# Designing a minibinder for dynein light chain

The target is dynein light chain: MATTKTEAKEKLDAQVKSVDMSDEMQMEAIEVAQEAMSKYSIEKDIAMHIKKTFDERKGPTWHCIVGRNFGSFVTHETKHFIYFYLGHCAILLFKTQ

The starting binder is: MARVFPIEFPNGEEGVFVADEKAGIIEIEPDLDDEEYRVVLNAKTGEVKVYDEDDNLVLSEKQ

Predicted structure:
């Protein structure tokens, strides 16, 4: 019986702005970011949590940029990329070789 | 090693960027309604440069 889904006590809604990755990976990035924001309030710690989690799960090397009121994306070549808003944060997560 | 780049834009907006040193040069274009900036992060050296829409250097820092 899998009808009971999450109790999203502090779950923030994600607004995906740009993505170049699988749907599964997109969902995982958002979930990790939600977890990071539930545990940390400082953007540095949020970004580090997301980056380190993805390095461990998906292999190096991932880079995460967290900012406020920031709607840009990285302008270099990458094969795995997502840019989204979560709460008041703009989050860019991408992989390089 | 991850480097941390706290940035305060001339229009008062703020950001904190964390990137692995192996990312090299990262160019970011913030989407601000009233202002257009280009941010160049050197993840290897810790240098941050911000240019305005006329390519004038308006911020230069090293982390």
């Amino acid at each position: 019986m899998a009808t009971t889904k999450t109790e999203a006590k502090e779950k923030l809604d994600a607004q995906v702005k740009s993505v170049d990755m699988s749907d599964e990976m997109q969902m995982e990035a958002i979930e990790v970011a939600q977890e990071a924001m539930s545990k940390y309030s400082i953007e540095k710690d949020i970004a580090m949590h997301i980056k380190k989690t993805f390095d461990e799960r998906k292999g190096p090397t991932w880079h995460c940029i967290v900012g406020r009121n920031f709607g840009s994306f990285v302008t270099h070549e990458t094969k795995h990329f997502i840019y989204f808003y979560l709460g008041h944060c703009a989050i860019l997560l991408f992989k390089t070789q | 090693m991850a480097r941390v780049f706290p940035i305060e834009f001339p229009n008062g907006e703020e950001g904190v960027f964390v990137a692995d040193e192996k990312a090299g040069i990262i160019e970011i274009e913030p989407d601000l309604d009233d202002e257009e900036y280009r941010v160049v992060l050197n993840a290897k050296t810790g240098e941050v440069k911000v240019y305005d829409e006329d390519d004038n250097l308006v911020l230069s820092e090293k982390q």

All structures and binding outcomes described here are computed predictions, and none has been measured in an experiment.

## The binder's second strand and its neighbours

What does A19→I, in the binder's second strand, do to the starting design?

The modelled interaction gets much stronger. A19 only grazes the target's H63 and C64, whereas I19 packs against H63, and the binder's L32 also gains a contact with the target's F70. The larger, branched side chain probably covers part of the histidine ring that a methyl group leaves exposed. This design becomes the template, the best so far and the basis for further mutations.

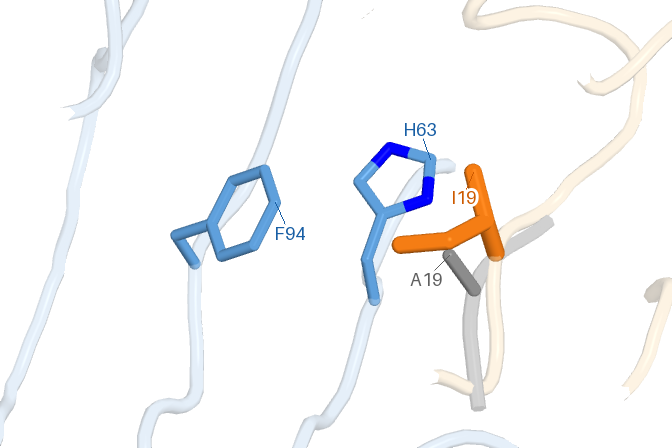
A19→I beside the target's H63 and F94, with the old side chain in gray, the new one in orange and target residues in blue. In every panel, a dashed line is a polar contact in that particular model; the text goes by what most predictions agree on, which may be fewer bonds.

How does I19→W + E27→D, in the second and third strands, compare with the template?

It ranks far lower, and the prediction finds no dependable placement for the binder. In the template, I19 rests on the target's H63, while E27 hardly reaches the target's V74. Tryptophan may be too bulky for the space that isoleucine fills, but aspartate is also a poor strand former, so either mutation could be responsible. Neither is kept.

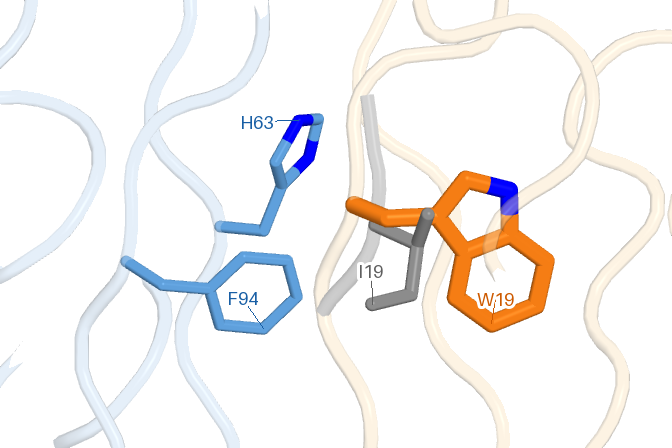
I19→W near the target's H63 and F94.

What follows from A2→D, which places an acid in the first strand?

The modelled interface deteriorates sharply, so alanine stays. A2 lies against the target's M48. D2 keeps that contact, packs against the target's K51 and forms salt bridges with K51 and K52, but it also sits near the target's negatively charged D55. Meanwhile the binder's D20 stops packing against K51, and its E14 comes close to the target's E43. Repulsion between acids and competition for the lysine plausibly outweigh the new salt bridges.

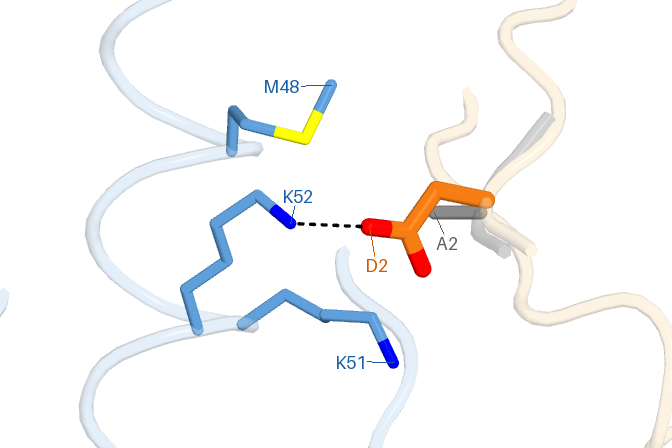
A2→D with the target's M48, K51 and K52.

Where does E13→T + A23→T + P30→M rank, with mutations in the second strand, a loop and the third strand?

It comes out far behind in the prediction and is dropped. The template's E13 hydrogen-bonds to the target's N69, A23 skims the target's H63 and T96, and P30 leans on the target's F70. Threonine might be too short to keep the bond to N69, and methionine needs more room than proline. Without a reliable bound structure, both explanations remain guesses.

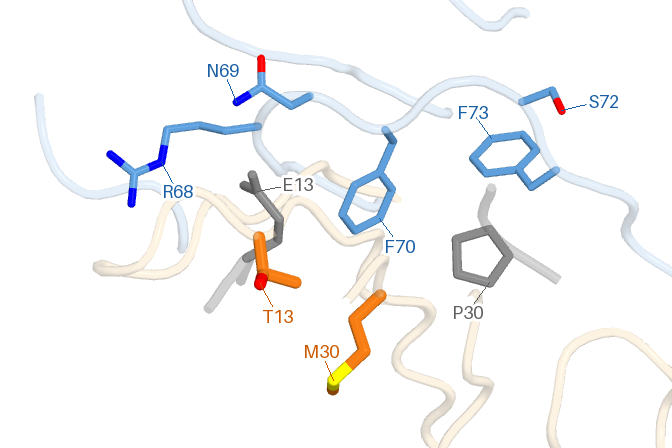
P30→M and E13→T laid onto the template's pose, near the target's R68, N69, F70, S72 and F73.

## The target's aromatic patch and helix face

What is the effect of G15→V + P30→A, in the second and third strands?

The modelled interface improves. G15 makes only glancing contact with the target's V66, G67 and F70, whereas V15 packs against F70. Binder position 30 shifts from the target's F70 to F73, and the binder's I28 loses contact with the target's I65. Valine adds nonpolar surface, and replacing glycine and proline may also make the strands more regular, though the credit cannot be divided. Both mutations enter the template.

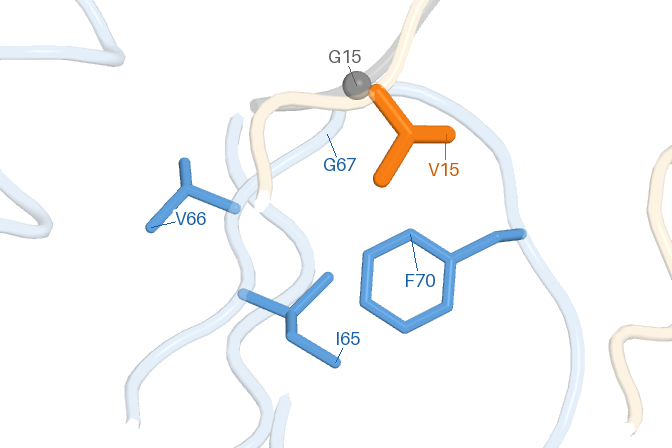
G15→V among the target's I65, V66, G67 and F70.

How does this template respond to A2→K + A30→I?

The pair is expected to reduce affinity greatly, and no trustworthy complex emerges. In the template, A2 nestles against M48 and K51 on the target's helix, and A30 meets the target's F73. Lysine would bring a positive charge close to K51, while isoleucine could crowd the phenylalanine ring. Either might disturb the fit, and both alanines are retained.

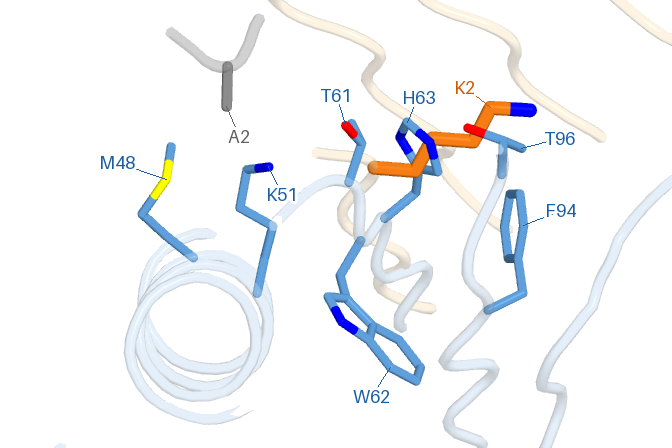
A2→K laid onto the template's pose, with target residues including M48, K51, W62 and H63.

What happens when the second strand receives F17→K + V18→T + D20→Q?

The modelled interaction gets much weaker, leaving the binder's position uncertain and the template unchanged. F17 normally covers the target's I65. The binder's V18 fits against the target's A47, M48 and K51 while pairing its backbone with C64, and the binder's D20 forms a salt bridge with K51. The design makes two nonpolar side chains polar and removes the acid, and any of these could be costly.

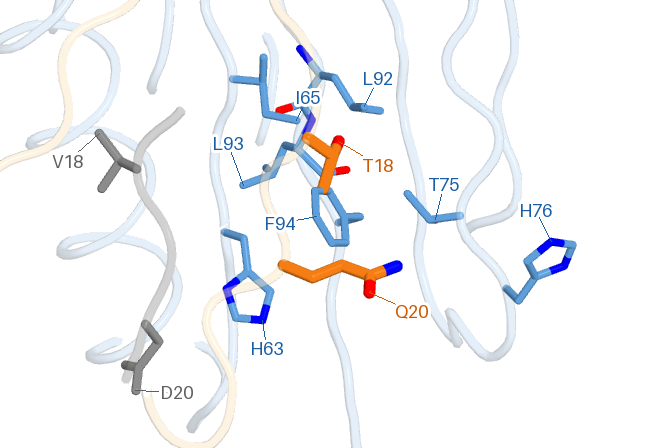
D20→Q and V18→T laid onto the template's pose, with target residues including H63, I65, T75 and F94.

Does F17→H + L32→Y move the design up or down?

It ranks lower and is set aside. H17 still meets the target's I65, and Y32 still meets the target's F70, although both side chains are more polar than before. Along the binder's third strand, I28 and A30 leave the target's F73, I28 reaches the target's V74, and E29 gains a backbone hydrogen bond with F73. The binder's K22 also loses the target's T61. Poorer nonpolar packing is a possible cause, but the contacts single out neither mutation.

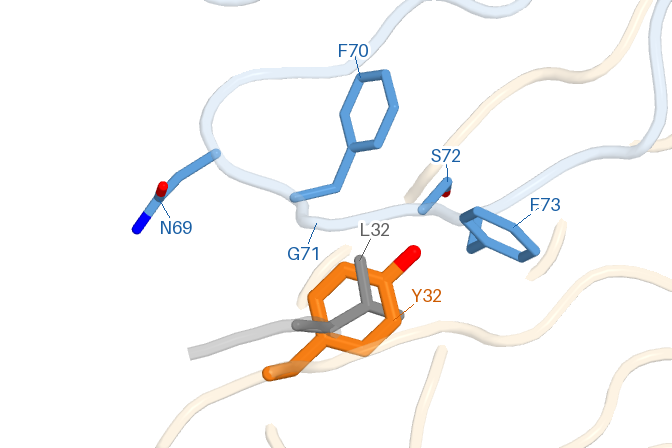
L32→Y beside the target's N69, F70, G71, S72 and F73.

## Where the binder's strands pair with the target's

What does E29→Q do by exchanging an acid for an amide in the third strand?

The design falls far behind in the prediction, and the template keeps E29. That residue forms a hydrogen bond from its backbone to the backbone of the target's V74, but with glutamine there is no convincing bound arrangement. Glutamine has the same backbone and nearly the same size, so the contacts do not explain this result.

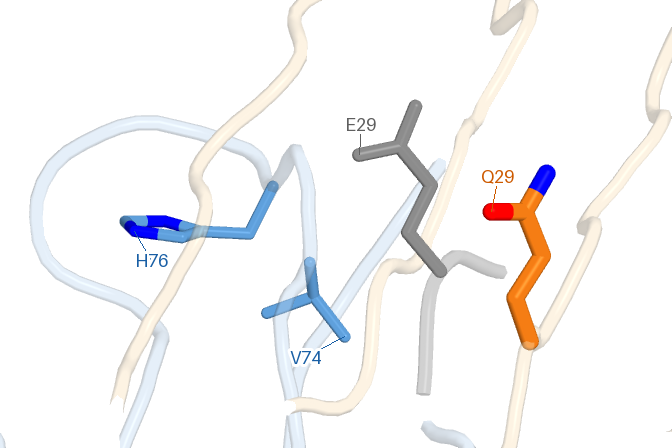
E29→Q near the target's V74 and H76.

How does V4→I + I19→V + I28→V fare, given that each mutation adds or removes a single carbon?

The modelled interface deteriorates severely, with no well-defined complex, and all three are discarded. In the template, V4 touches the target's K44, I19 the target's H63, and I28 the target's F73 and T75. Shortening the isoleucines may open gaps, while the extra carbon at binder position 4 may crowd its surroundings. Their separate effects are unknown, but chemically similar replacements can evidently add up to a large predicted loss.

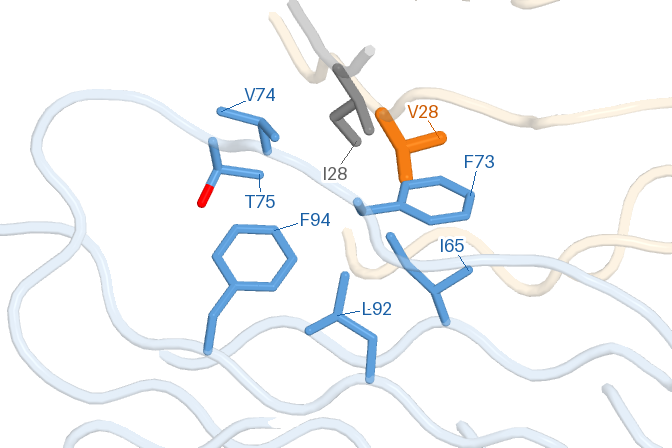
I28→V laid onto the template's pose, among the target's I65, F73, V74, T75, L92 and F94.

What comes of K22→N + E29→R + A30→F, in the loop and third strand?

This combination ranks far lower and is not carried forward. The template's K22 lies on the target's T61, its E29 pairs with the backbone of the target's V74, and its A30 touches the target's F73. The new contacts cannot be read reliably. A ring at binder position 30 may simply not fit, though the reversed charge at 29 and the shorter loop side chain are also candidates.

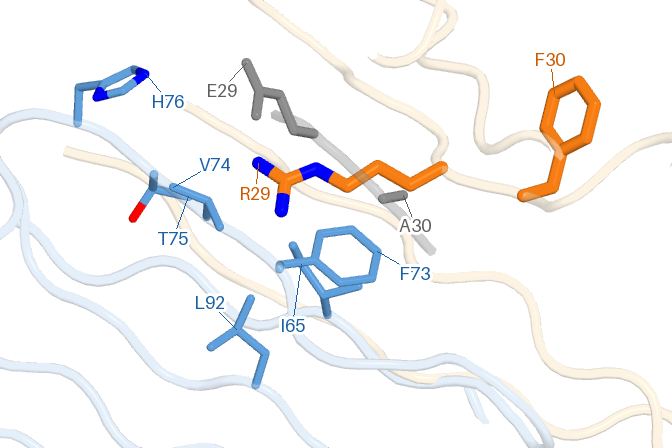
E29→R and A30→F laid onto the template's pose, with target residues including F73, V74, T75 and H76.

What is the result of D20→N alone, at the end of the second strand?

It is expected to reduce affinity substantially, so aspartate stays. Like D20, N20 packs against the target's K51 and T61 and keeps a backbone hydrogen bond to H63, but the salt bridge with K51 disappears. The loop and third strand also shift their contacts as they do with F17→H + L32→Y. Since the two side chains are almost the same shape, the charge probably matters: attraction to K51 seems to outweigh repulsion from the target's nearby D55.

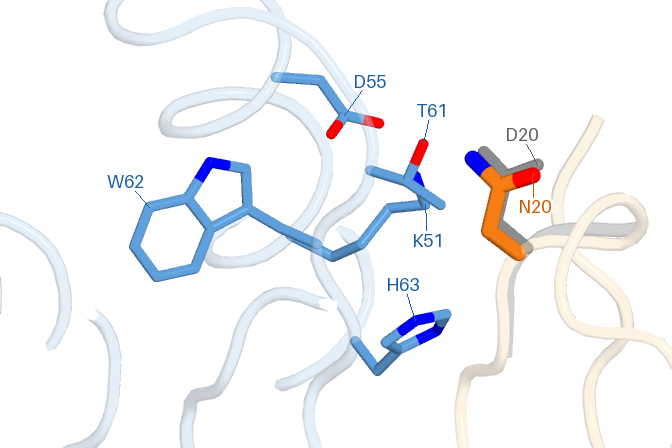
D20→N with the target's K51, D55, T61, W62 and H63.

How does E13→A + V18→I, also in the second strand, compare with the template?

The modelled interaction becomes far weaker, and the binder has no settled position. The template's E13 now only brushes the target's N69, whereas V18 sits against the target's A47, M48 and K51 and bonds to the backbone of C64. An extra carbon there might push the paired strands apart. That makes V18→I a reasonable suspect, although its effect is not isolated. Both mutations are dropped.

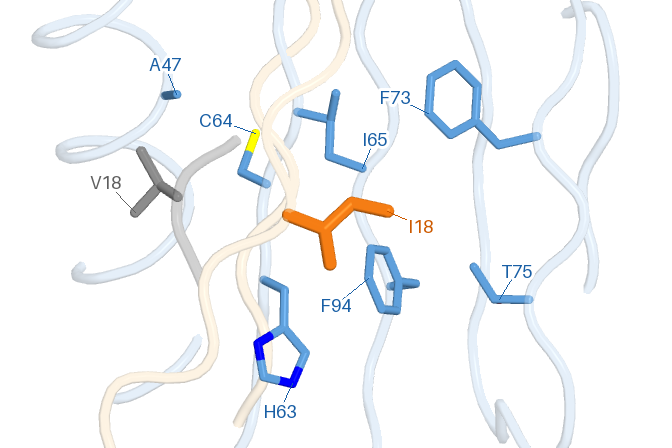
V18→I laid onto the template's pose, with target residues including A47, H63, C64 and I65.

## Side chains over the target's sheet

Where does E13→H + A30→L place the design?

It lands far behind the template in the prediction, without a credible bound structure, and is not adopted. E13 has little contact with the target's N69 to lose, while A30 lies directly on the target's F73. Methionine, isoleucine, phenylalanine and leucine at binder position 30 all appear in much poorer designs. This suggests limited space, although each comes with other mutations.

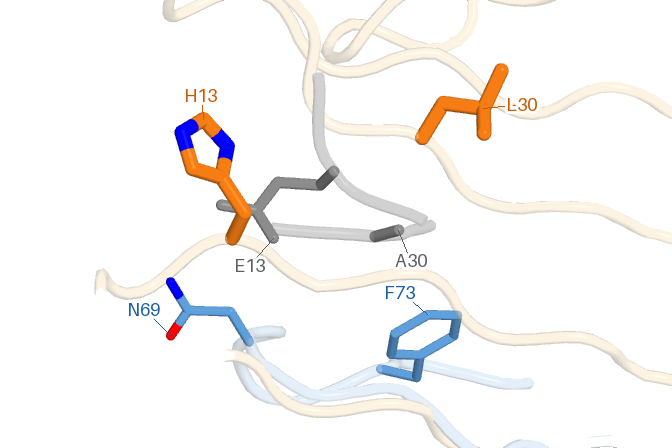
E13→H and A30→L laid onto the template's pose, beside the target's N69 and F73.

What happens when I19→A restores the starting residue?

The modelled interface deteriorates markedly. Firm packing against the target's H63 dwindles to a light touch, and the binder's K22 leaves the target's T61. The binder's I26 gains contact with H63, apparently without making up the loss. This reversal supports the value of isoleucine in a second sequence background, and I19 remains.

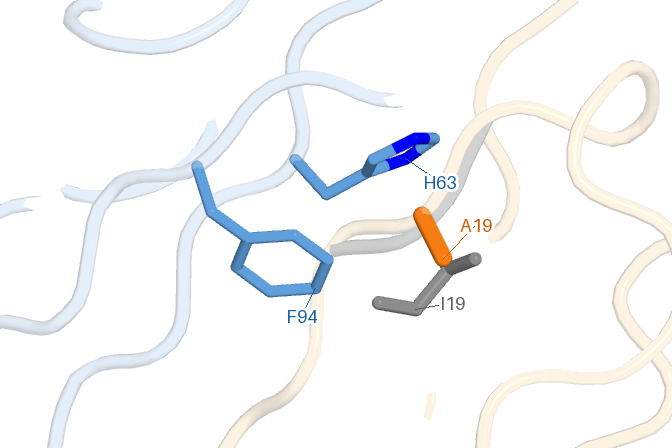
I19→A beside the target's H63 and F94.

How does V15→L + E29→Q + E36→K fare, spread over the second, third and fourth strands?

It comes out ahead in the prediction, and all three mutations join the template. L15 keeps valine's contact with the target's F70. Where E29 pairs with the target's V74, Q29 pairs with the backbone of F73, packs against that residue and adds a backbone hydrogen bond to the target's S72. Binder position 36 makes no lasting contact before or after.

Elsewhere, the binder's I28 moves from the target's F73 to I65 and V74, its A30 leaves F73, and its K22 leaves the target's T61. The third strand may now be better seated. Since E29→Q alone ranks far lower, its effect appears to depend on the accompanying mutations.

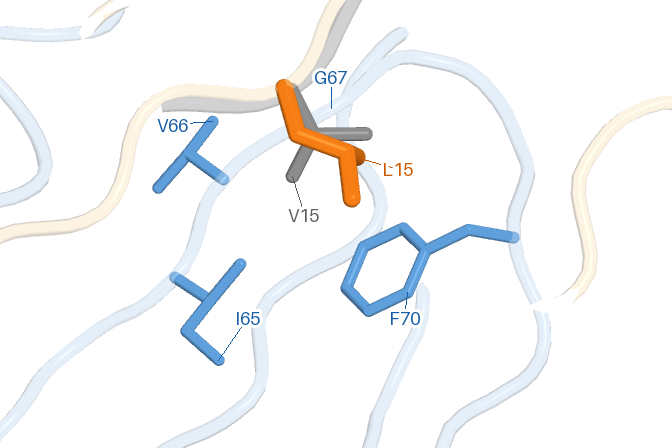
V15→L among the target's I65, V66, G67 and F70.

What does F17→L + D20→S + I28→V do to this template?

The modelled interaction gets weaker, and the template stands. L17 retains contact with the target's I65, and V28 with the target's I65 and V74. S20 hydrogen-bonds to the target's K51 and the backbone of W62 and keeps the bond to H63, but it cannot form the salt bridge. The binder's L15 gains I65, while its A2, I26 and Q29 lose contacts with the target's K51, F94 and S72, respectively. A cost from the missing charge would agree with D20→N, though the smaller nonpolar side chains may contribute.

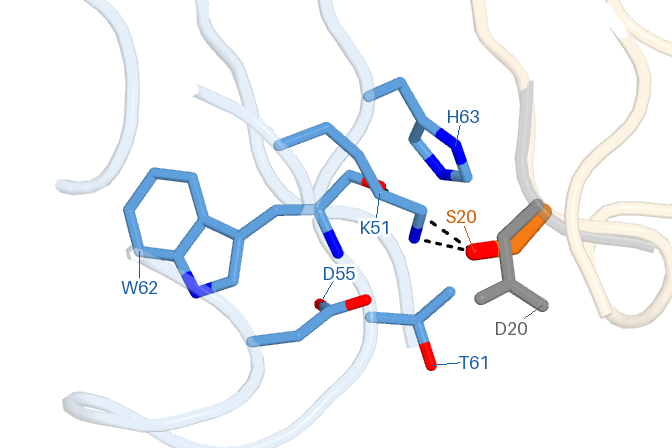
D20→S with the target's K51, D55, T61, W62 and H63.

## The whole interface

The best design overall carries G15→L + A19→I + E29→Q + P30→A + E36→K relative to the start. It ranks far higher than the starting design, and its interface is predicted with confidence.

Its sequence is: MARVFPIEFPNGEELVFVIDEKAGIIEIQADLDDEKYRVVLNAKTGEVKVYDEDDNLVLSEKQ

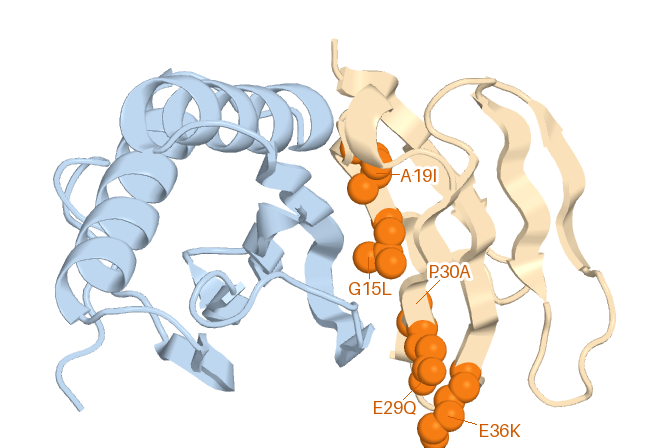
The final complex, with the target in pale blue, the binder in pale orange and side chains that differ from the start as orange spheres.

The predictions favor a binder that pairs two strands with the target's backbone. Binder V16 and V18 bond to target V66 and C64, while binder Q29 and D31 bond to target F73 and G71. The clearest side-chain preferences are isoleucine at binder position 19, over the target's H63, and aspartate at 20, opposite the target's K51.

Nonpolar packing completes the modelled interface. Binder L15 and L32 cover target F70, binder F17 and I28 meet target I65, binder I26 meets target F94, and binder A2, V16 and V18 face the target's helix.

The predictions argue against shrinking binder position 19 to alanine, neutralizing 20, or placing an acid at 2, near the target's D55. More tentatively, because the evidence comes from combined mutations, they favor a small residue at 30, valine at 18 and nonpolar side chains at 15 and 17. Glutamine at 29 comes out ahead only together with L15 and K36, so the predictions support keeping those three as a set.